Scientist: The surface our minibinder covers on pullulanase is a largely hydrophobic loop and the neighbouring strands, which carry several charged side chains.

The target sequence is: MFTITEFEVNKIKDPFGIVIGDRYEFRLDLDIEEDDELYTESGVYVRVIFRVDGEESSVVKYELHERGSGNYLDFDLEEEEEQFIESFCKENFSKWNQ

The 83-residue starting binder is: SRIVTVKVDGQPVTLNFSDEEYQRLYDLYKKGPESKNWARDVERVMKSSVYEAVKNNPETMQQVKALFKDPEWLDAMLKKIFQ

Predicted starting complex, target first:
Amino acid sequence: MFTITEFEVNKIKDPFGIVIGDRYEFRLDLDIEEDDELYTESGVYVRVIFRVDGEESSVVKYELHERGSGNYLDFDLEEEEEQFIESFCKENFSKWNQ
Amino acid sequence: SRIVTVKVDGQPVTLNFSDEEYQRLYDLYKKGPESKNWARDVERVMKSSVYEAVKNNPETMQQVKALFKDPEWLDAMLKKIFQ
Repeated sequence: MFTITEFEVNKIKDPFGIVIGDRYEFRLDLDIEEDDELYTESGVYVRVIFRVDGEESSVVKYELHERGSGNYLDFDLEEEEEQFIESFCKENFSKWNQ
Repeated sequence: SRIVTVKVDGQPVTLNFSDEEYQRLYDLYKKGPESKNWARDVERVMKSSVYEAVKNNPETMQQVKALFKDPEWLDAMLKKIFQ
């Protein structure tokens, strides 16, 4: 299981005004052990689109990327890892960069 | 070509699709978001017309690029175009 070392979050404004709820875009920098299959020497970050509508919230999409290159990494997170990401987003979306 | 008028920040904006793009978006709209690769395909067909329509507003462009990763937003856009 990885940990999150740094993050950025921005609120996504819908200029078309066609969806309900707020969206937030996270960048989560991960600390991954060298023996994990996710490990890269350059590091890994996750881009997350997180939806909030009143008390309801969920991860809409996540993508793993190699740090530095920005290259997409075709890995699926384990259910426990997905829940960890979702809980982190639930706790931190209000800290978006105003 | 087909022209669709939508509102962006309260202002009327036109989306211009080629006949091929419009037909492909209609086919995707009919198939629905449960079909394989739907979100990726909608983004690929729709993005250039949307980007062209908002190209002079960098903040709006950035927001739209993020929203293209949201299947609910893509579905809402197709409904706006075809309803």

How do they meet?

Colleague: The binder's first strand, the loop after it and helices 2 to 4 gather around the target loop running from Ile12 to Ile20. Binder Asp70 and Glu72 face arginines on the target's strands. All structures and changes in binding here are predictions, not measurements. Each step mutates the template, meaning the best binder so far.

Scientist: What does Trp73Tyr, in helix 4, do to the starting binder?

Colleague: Computed binding goes down sharply. Like tryptophan, tyrosine hydrogen-bonds to target Asp14 and lies against Phe16, Ile18 and Val19, but binder Val50 loses target Phe16, and binder Leu67 shifts from target Asp14 to Pro15. The smaller ring may fill this site less well. Trp73 stays.

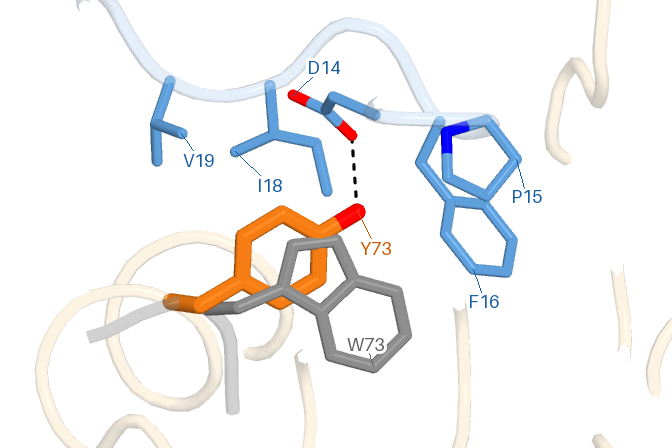
Trp73Tyr beside target Asp14, Pro15, Phe16, Ile18 and Val19, with the old side chain gray, the new one orange and target residues blue. Throughout, dashed lines are the polar contacts of just the one model drawn; the text follows the consensus of the predictions, so the two can differ.

Scientist: And Val8Leu, in the first strand?

Colleague: It is predicted to be neutral. Leucine keeps valine's contact with target Phe16 and also reaches Pro15, while binder Asp9 and Gln63 stop resting against that proline. The gain and losses may cancel, and the template is unchanged.

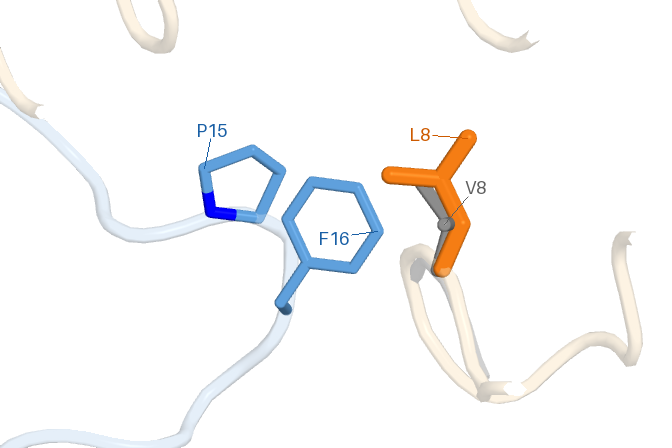
Val8Leu with target Pro15 and Phe16.

Scientist: What about Val8Ile/Asp70Thr?

Colleague: The pair is predicted to be deleterious and is dropped. Isoleucine touches target Phe16 as valine does. In the loop before helix 4, binder Asp70 forms a salt bridge with target Arg23 and touches Val60, whereas threonine only grazes target Ile12 and Ile49. The lost charge pair is a plausible cause, though the two mutations aren't separated.

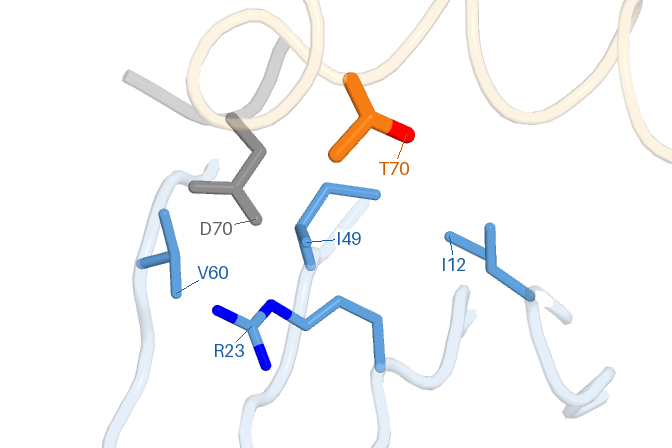
Asp70Thr with target Ile12, Arg23, Ile49 and Val60.

Scientist: How does Asp9Glu fare, in the loop after the first strand?

Colleague: It is predicted to be tolerated, with no gain, so Asp9 stays. Both residues rest against target Pro15 and make a backbone-to-backbone hydrogen bond with it, which a longer side chain need not disturb.

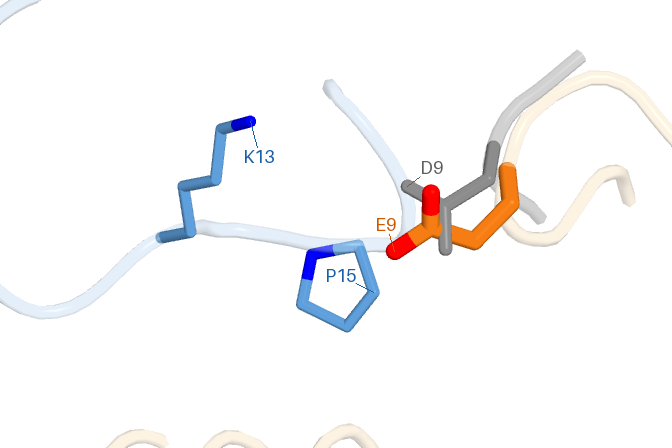
Asp9Glu near target Lys13 and Pro15.

Scientist: And Asp9Pro?

Colleague: Computed binding holds about level, and the template stands. Proline has no amide hydrogen to donate; the backbone bond to target Pro15 disappears, and the ring meets target Gly17 instead. Binder Val13 and Val54 replace Val6 against target Phe16, and binder Lys80 reaches target Ile18, which may compensate.

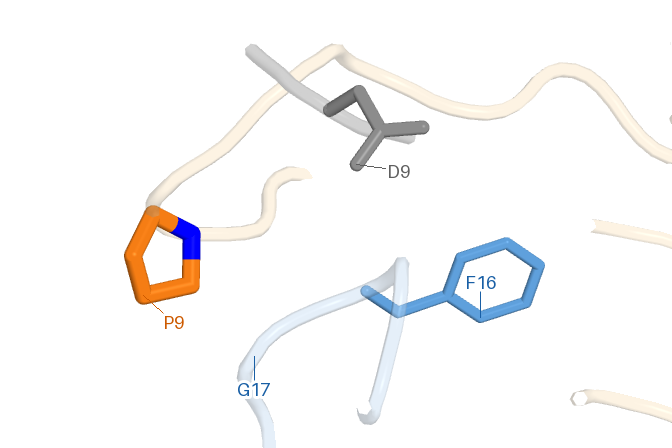
Asp9Pro with target Phe16 and Gly17, the old binder laid onto the new pose.

Scientist: What happens with Val64Pro, in helix 3?

Colleague: It is predicted to be severely damaging and is discarded. Valine only brushes target Pro15 and Phe16, yet with proline the binder can't be placed reliably. Proline probably disrupts the helix, which holds several other residues against the target.

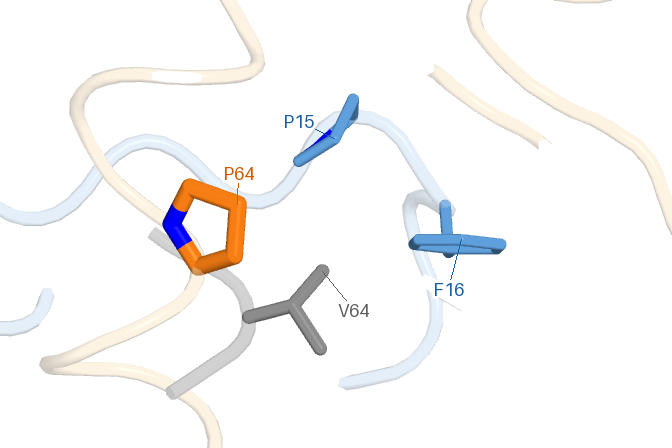
Val64Pro near target Pro15 and Phe16.

Scientist: The next step is Val8Met/Ala66Leu. What comes of it?

Colleague: The modelled interface improves, and this becomes the template. Methionine spans target Pro15 and Phe16, where valine meets only Phe16. In helix 3, leucine keeps alanine's contact with target Ile12 and extends to Glu25. Both longer side chains plausibly bury more surface, but this step can't divide the credit.

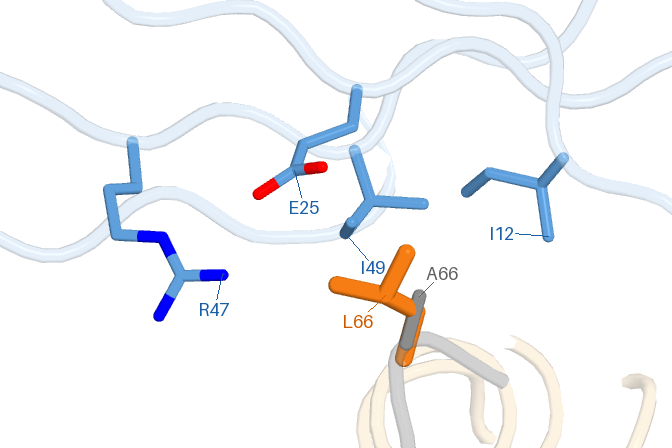
Ala66Leu with target Ile12, Glu25, Arg47 and Ile49.

Scientist: What does Met77Ile do, in helix 4?

Colleague: Computed binding falls steeply, so Met77 stays. Methionine touches both target Phe16 and Ile18, while isoleucine keeps only Phe16. The template's salt bridge between binder Asp9 and target Lys13 also goes. A shorter, branched side chain seems unable to span the two hydrophobic residues.

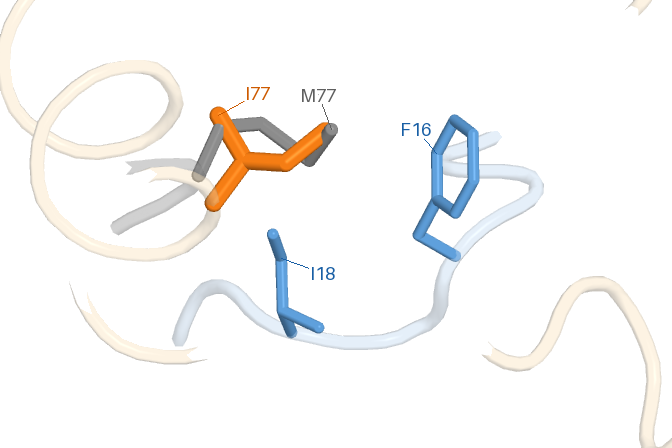
Met77Ile beside target Phe16 and Ile18.

Scientist: And Leu67Arg/Lys69Asn, both in helix 3?

Colleague: They are predicted to be strongly deleterious and aren't kept. In the template, Leu67 lies against target Ile12 and Asp14, while binder Lys69 touches target Lys61 and pairs with Glu63, despite the like charge of Arg47 nearby. The mutant has no dependable bound arrangement. Placing a charge in leucine's snug site may be costly, but either mutation could be responsible.

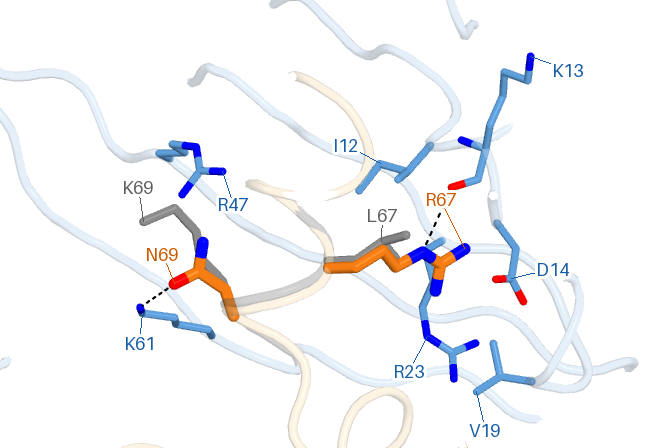
Leu67Arg/Lys69Asn among target Ile12, Lys13, Asp14, Val19, Arg23, Arg47 and Lys61.

Scientist: How about Lys7Glu/Val50Ala, in the first strand and helix 2?

Colleague: The modelled interface deteriorates badly, leaving the binder's position uncertain, and the template stands. Binder Lys7 hardly reaches target Phe16, whereas binder Val50 sits against it. Alanine may remove support for that ring, or the charge reversal may unsettle the binder.

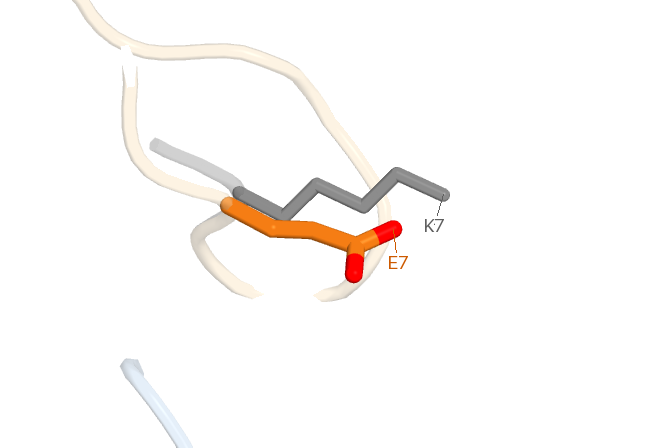
Lys7Glu, with no target residue close enough to be drawn.

Scientist: What if Met8Val restores the original residue?

Colleague: Computed binding goes down, so Met8 stays. Valine holds target Phe16 but gives up Pro15. With binder Leu66 still present, this isolates a contribution from methionine. Reaching the proline can't be the whole explanation, since Val8Leu does so without benefit; methionine's flexibility may allow a closer fit.

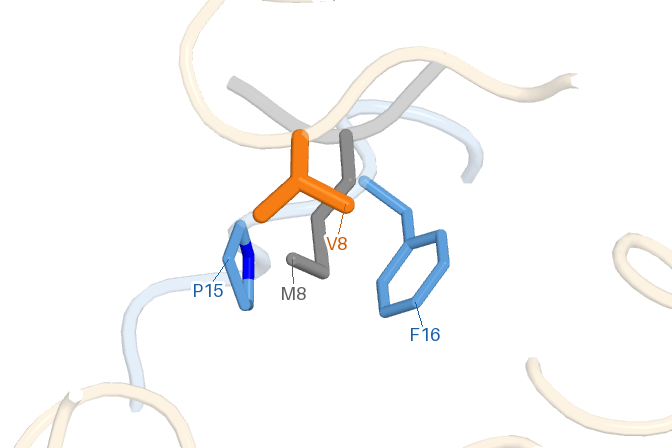
Met8Val with target Pro15 and Phe16.

Scientist: What is the result of Asp9Asn/Gln63Leu?

Colleague: It is predicted to be very damaging and is set aside. Asparagine keeps the backbone bond to target Pro15 but loses the salt bridge to Lys13. In helix 3, leucine touches target Ile12, Lys13 and Pro15, but can't make glutamine's hydrogen bond to the Lys13 backbone. The added nonpolar contact apparently doesn't repay these losses, though neither mutation is isolated.

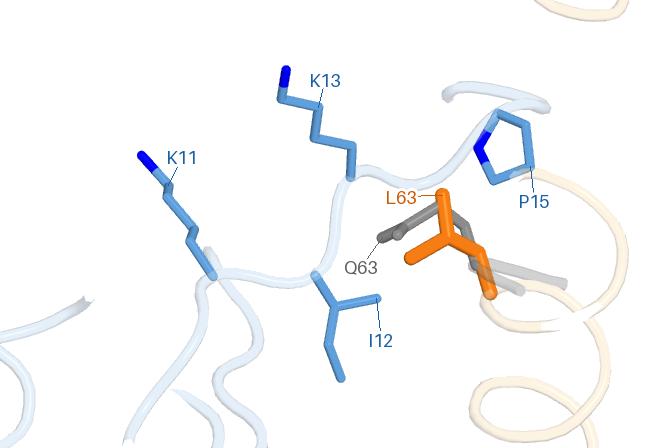
Gln63Leu with target Lys11, Ile12, Lys13 and Pro15.

Scientist: And Trp73Leu?

Colleague: Computed binding drops a long way, and no trustworthy complex emerges. Leucine has neither tryptophan's hydrogen-bond donor for target Asp14 nor its broad face for Phe16, Ile18 and Val19. Since tyrosine keeps the bond and still fares poorly, the large ring's shape probably matters. Trp73 remains.

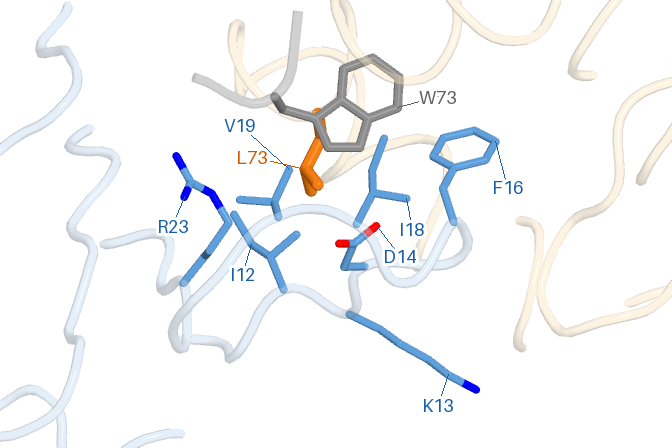
Trp73Leu among target residues including Asp14, Phe16, Ile18 and Val19.

Scientist: What does Phe68Gln do, in helix 3?

Colleague: It is predicted to be beneficial and joins the template. Neither residue touches the target consistently, so direct contacts don't explain it. Elsewhere, binder Gln63, Lys69 and Lys80 gain contact with target Pro15, Ile49 and Ile18 respectively, while Lys69 loses its salt bridge to target Glu63. The helices may settle a little differently.

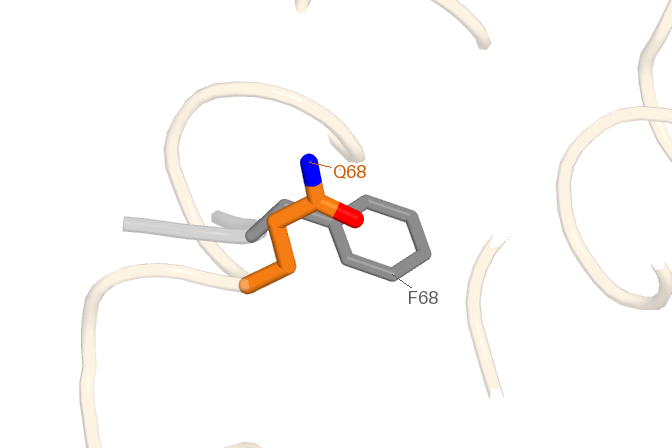
Phe68Gln, with no target residue near enough to appear.

Scientist: How does Asp70Asn/Glu72Gln fare, around the start of helix 4?

Colleague: It is predicted to be highly deleterious, and both acids stay. Binder Asp70 forms a salt bridge with target Arg23, and binder Glu72 with target Arg23 and Arg51. The amides are similar in size but uncharged, and the binder no longer docks convincingly. That suggests charge matters at one or both positions.

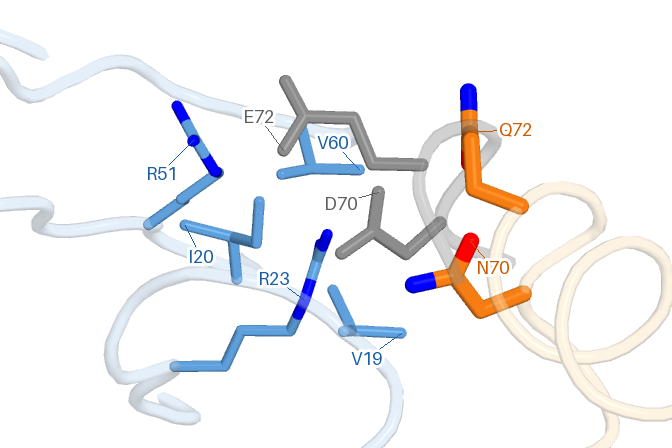
Asp70Asn/Glu72Gln with target Val19, Ile20, Arg23, Arg51 and Val60.

Scientist: And Met8Leu/Leu66Met?

Colleague: The modelled interface deteriorates, so neither is kept. Binder Leu8 still covers target Pro15 and Phe16, and binder Met66 adds target Ile49 to Ile12 and Glu25. However, binder Lys69 loses Ile49, and binder Gln63 loses its bond to the target Lys13 backbone. Those losses may outweigh the gain, whichever mutation causes them.

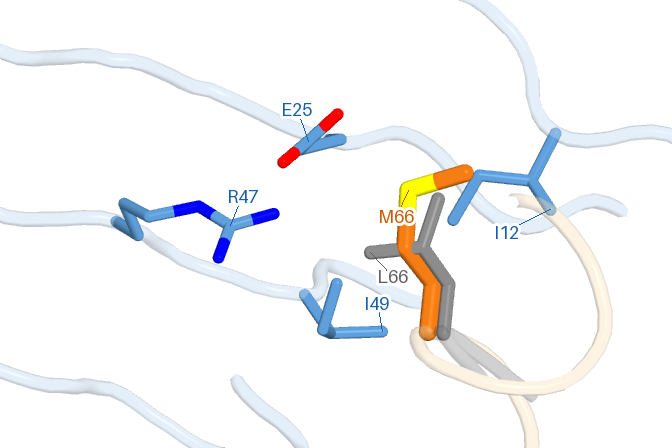
Leu66Met with target Ile12, Glu25, Arg47 and Ile49.

Scientist: What about Leu66Tyr?

Colleague: Computed binding goes down heavily, and Leu66 stays. Tyrosine meets the same target residues, Ile12 and Glu25, while binder Lys69 loses target Ile49. That hardly explains so large a drop; perhaps the rigid ring and its hydroxyl fit poorly here.

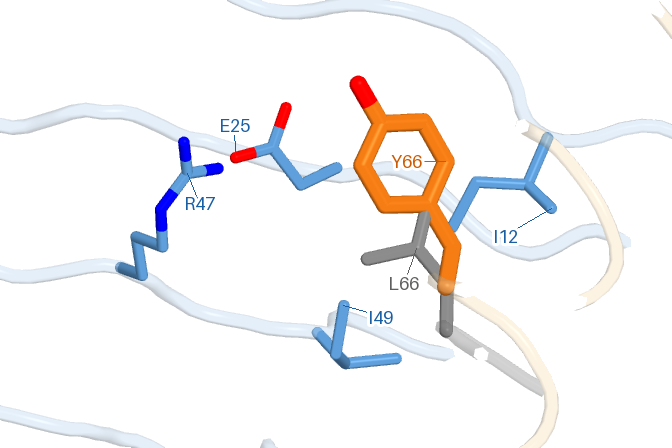
Leu66Tyr beside target Ile12, Glu25, Arg47 and Ile49.

Scientist: And Asp70Leu?

Colleague: It is predicted to be severely damaging and isn't adopted. Leucine touches target Ile49 but gives up aspartate's salt bridge to Arg23 and contact with Val60. Binder Lys69 also leaves target Ile49 and Lys61. This single mutation agrees with the pairs containing threonine or asparagine here: the site appears to need an acid.

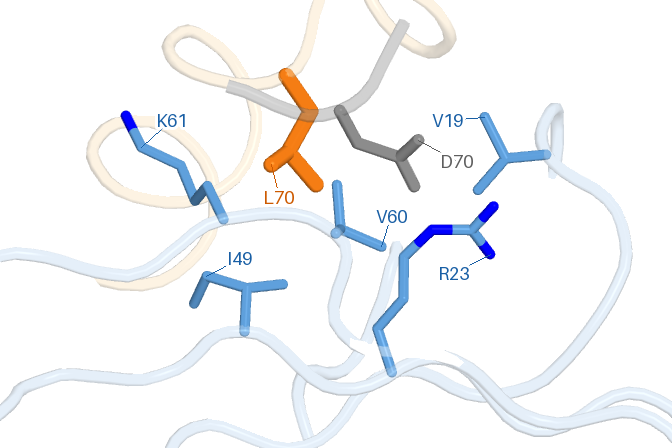
Asp70Leu with target Val19, Arg23, Ile49, Val60 and Lys61.

Scientist: Which design is best overall?

Colleague: The one carrying Val8Met/Ala66Leu/Phe68Gln. Its computed binding is far above the starting binder's, and its interface is modelled with confidence.

Its sequence is: SRIVTVKMDGQPVTLNFSDEEYQRLYDLYKKGPESKNWARDVERVMKSSVYEAVKNNPETMQQVKLLQKDPEWLDAMLKKIFQ

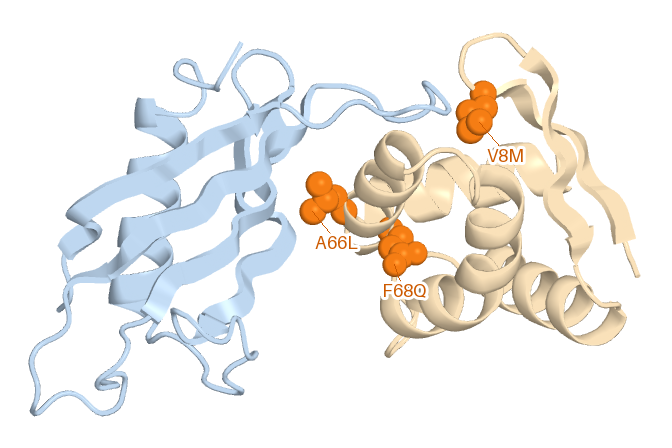
The final complex, with the target pale blue, the binder pale orange and the side chains that differ from the start as orange spheres.

Scientist: So what does this target want from a binder?

Colleague: The predictions favor closely fitted hydrophobic side chains around its loop. Binder Met8 covers target Pro15 and Phe16, binder Met77 spans target Phe16 and Ile18, and binder Trp73 supplies a broad ring and a hydrogen bond to target Asp14. Binder Val6 and Val50 also support target Phe16, while binder Leu66 and Leu67 cover target Ile12.

Around that patch, they favor acids at binder positions 70 and 72, facing the target's Arg23 and Arg51 pair. Binder Asp9 and Gln63 give target Lys13 polar partners, although position 9 accepts other residues in the starting binder. Glutamine is preferred to phenylalanine at binder position 68, apparently indirectly.

They argue against smaller side chains at binder position 73, isoleucine at 77, tyrosine at 66, proline within helix 3, and trading salt bridges or hydrogen bonds for extra hydrophobic contact.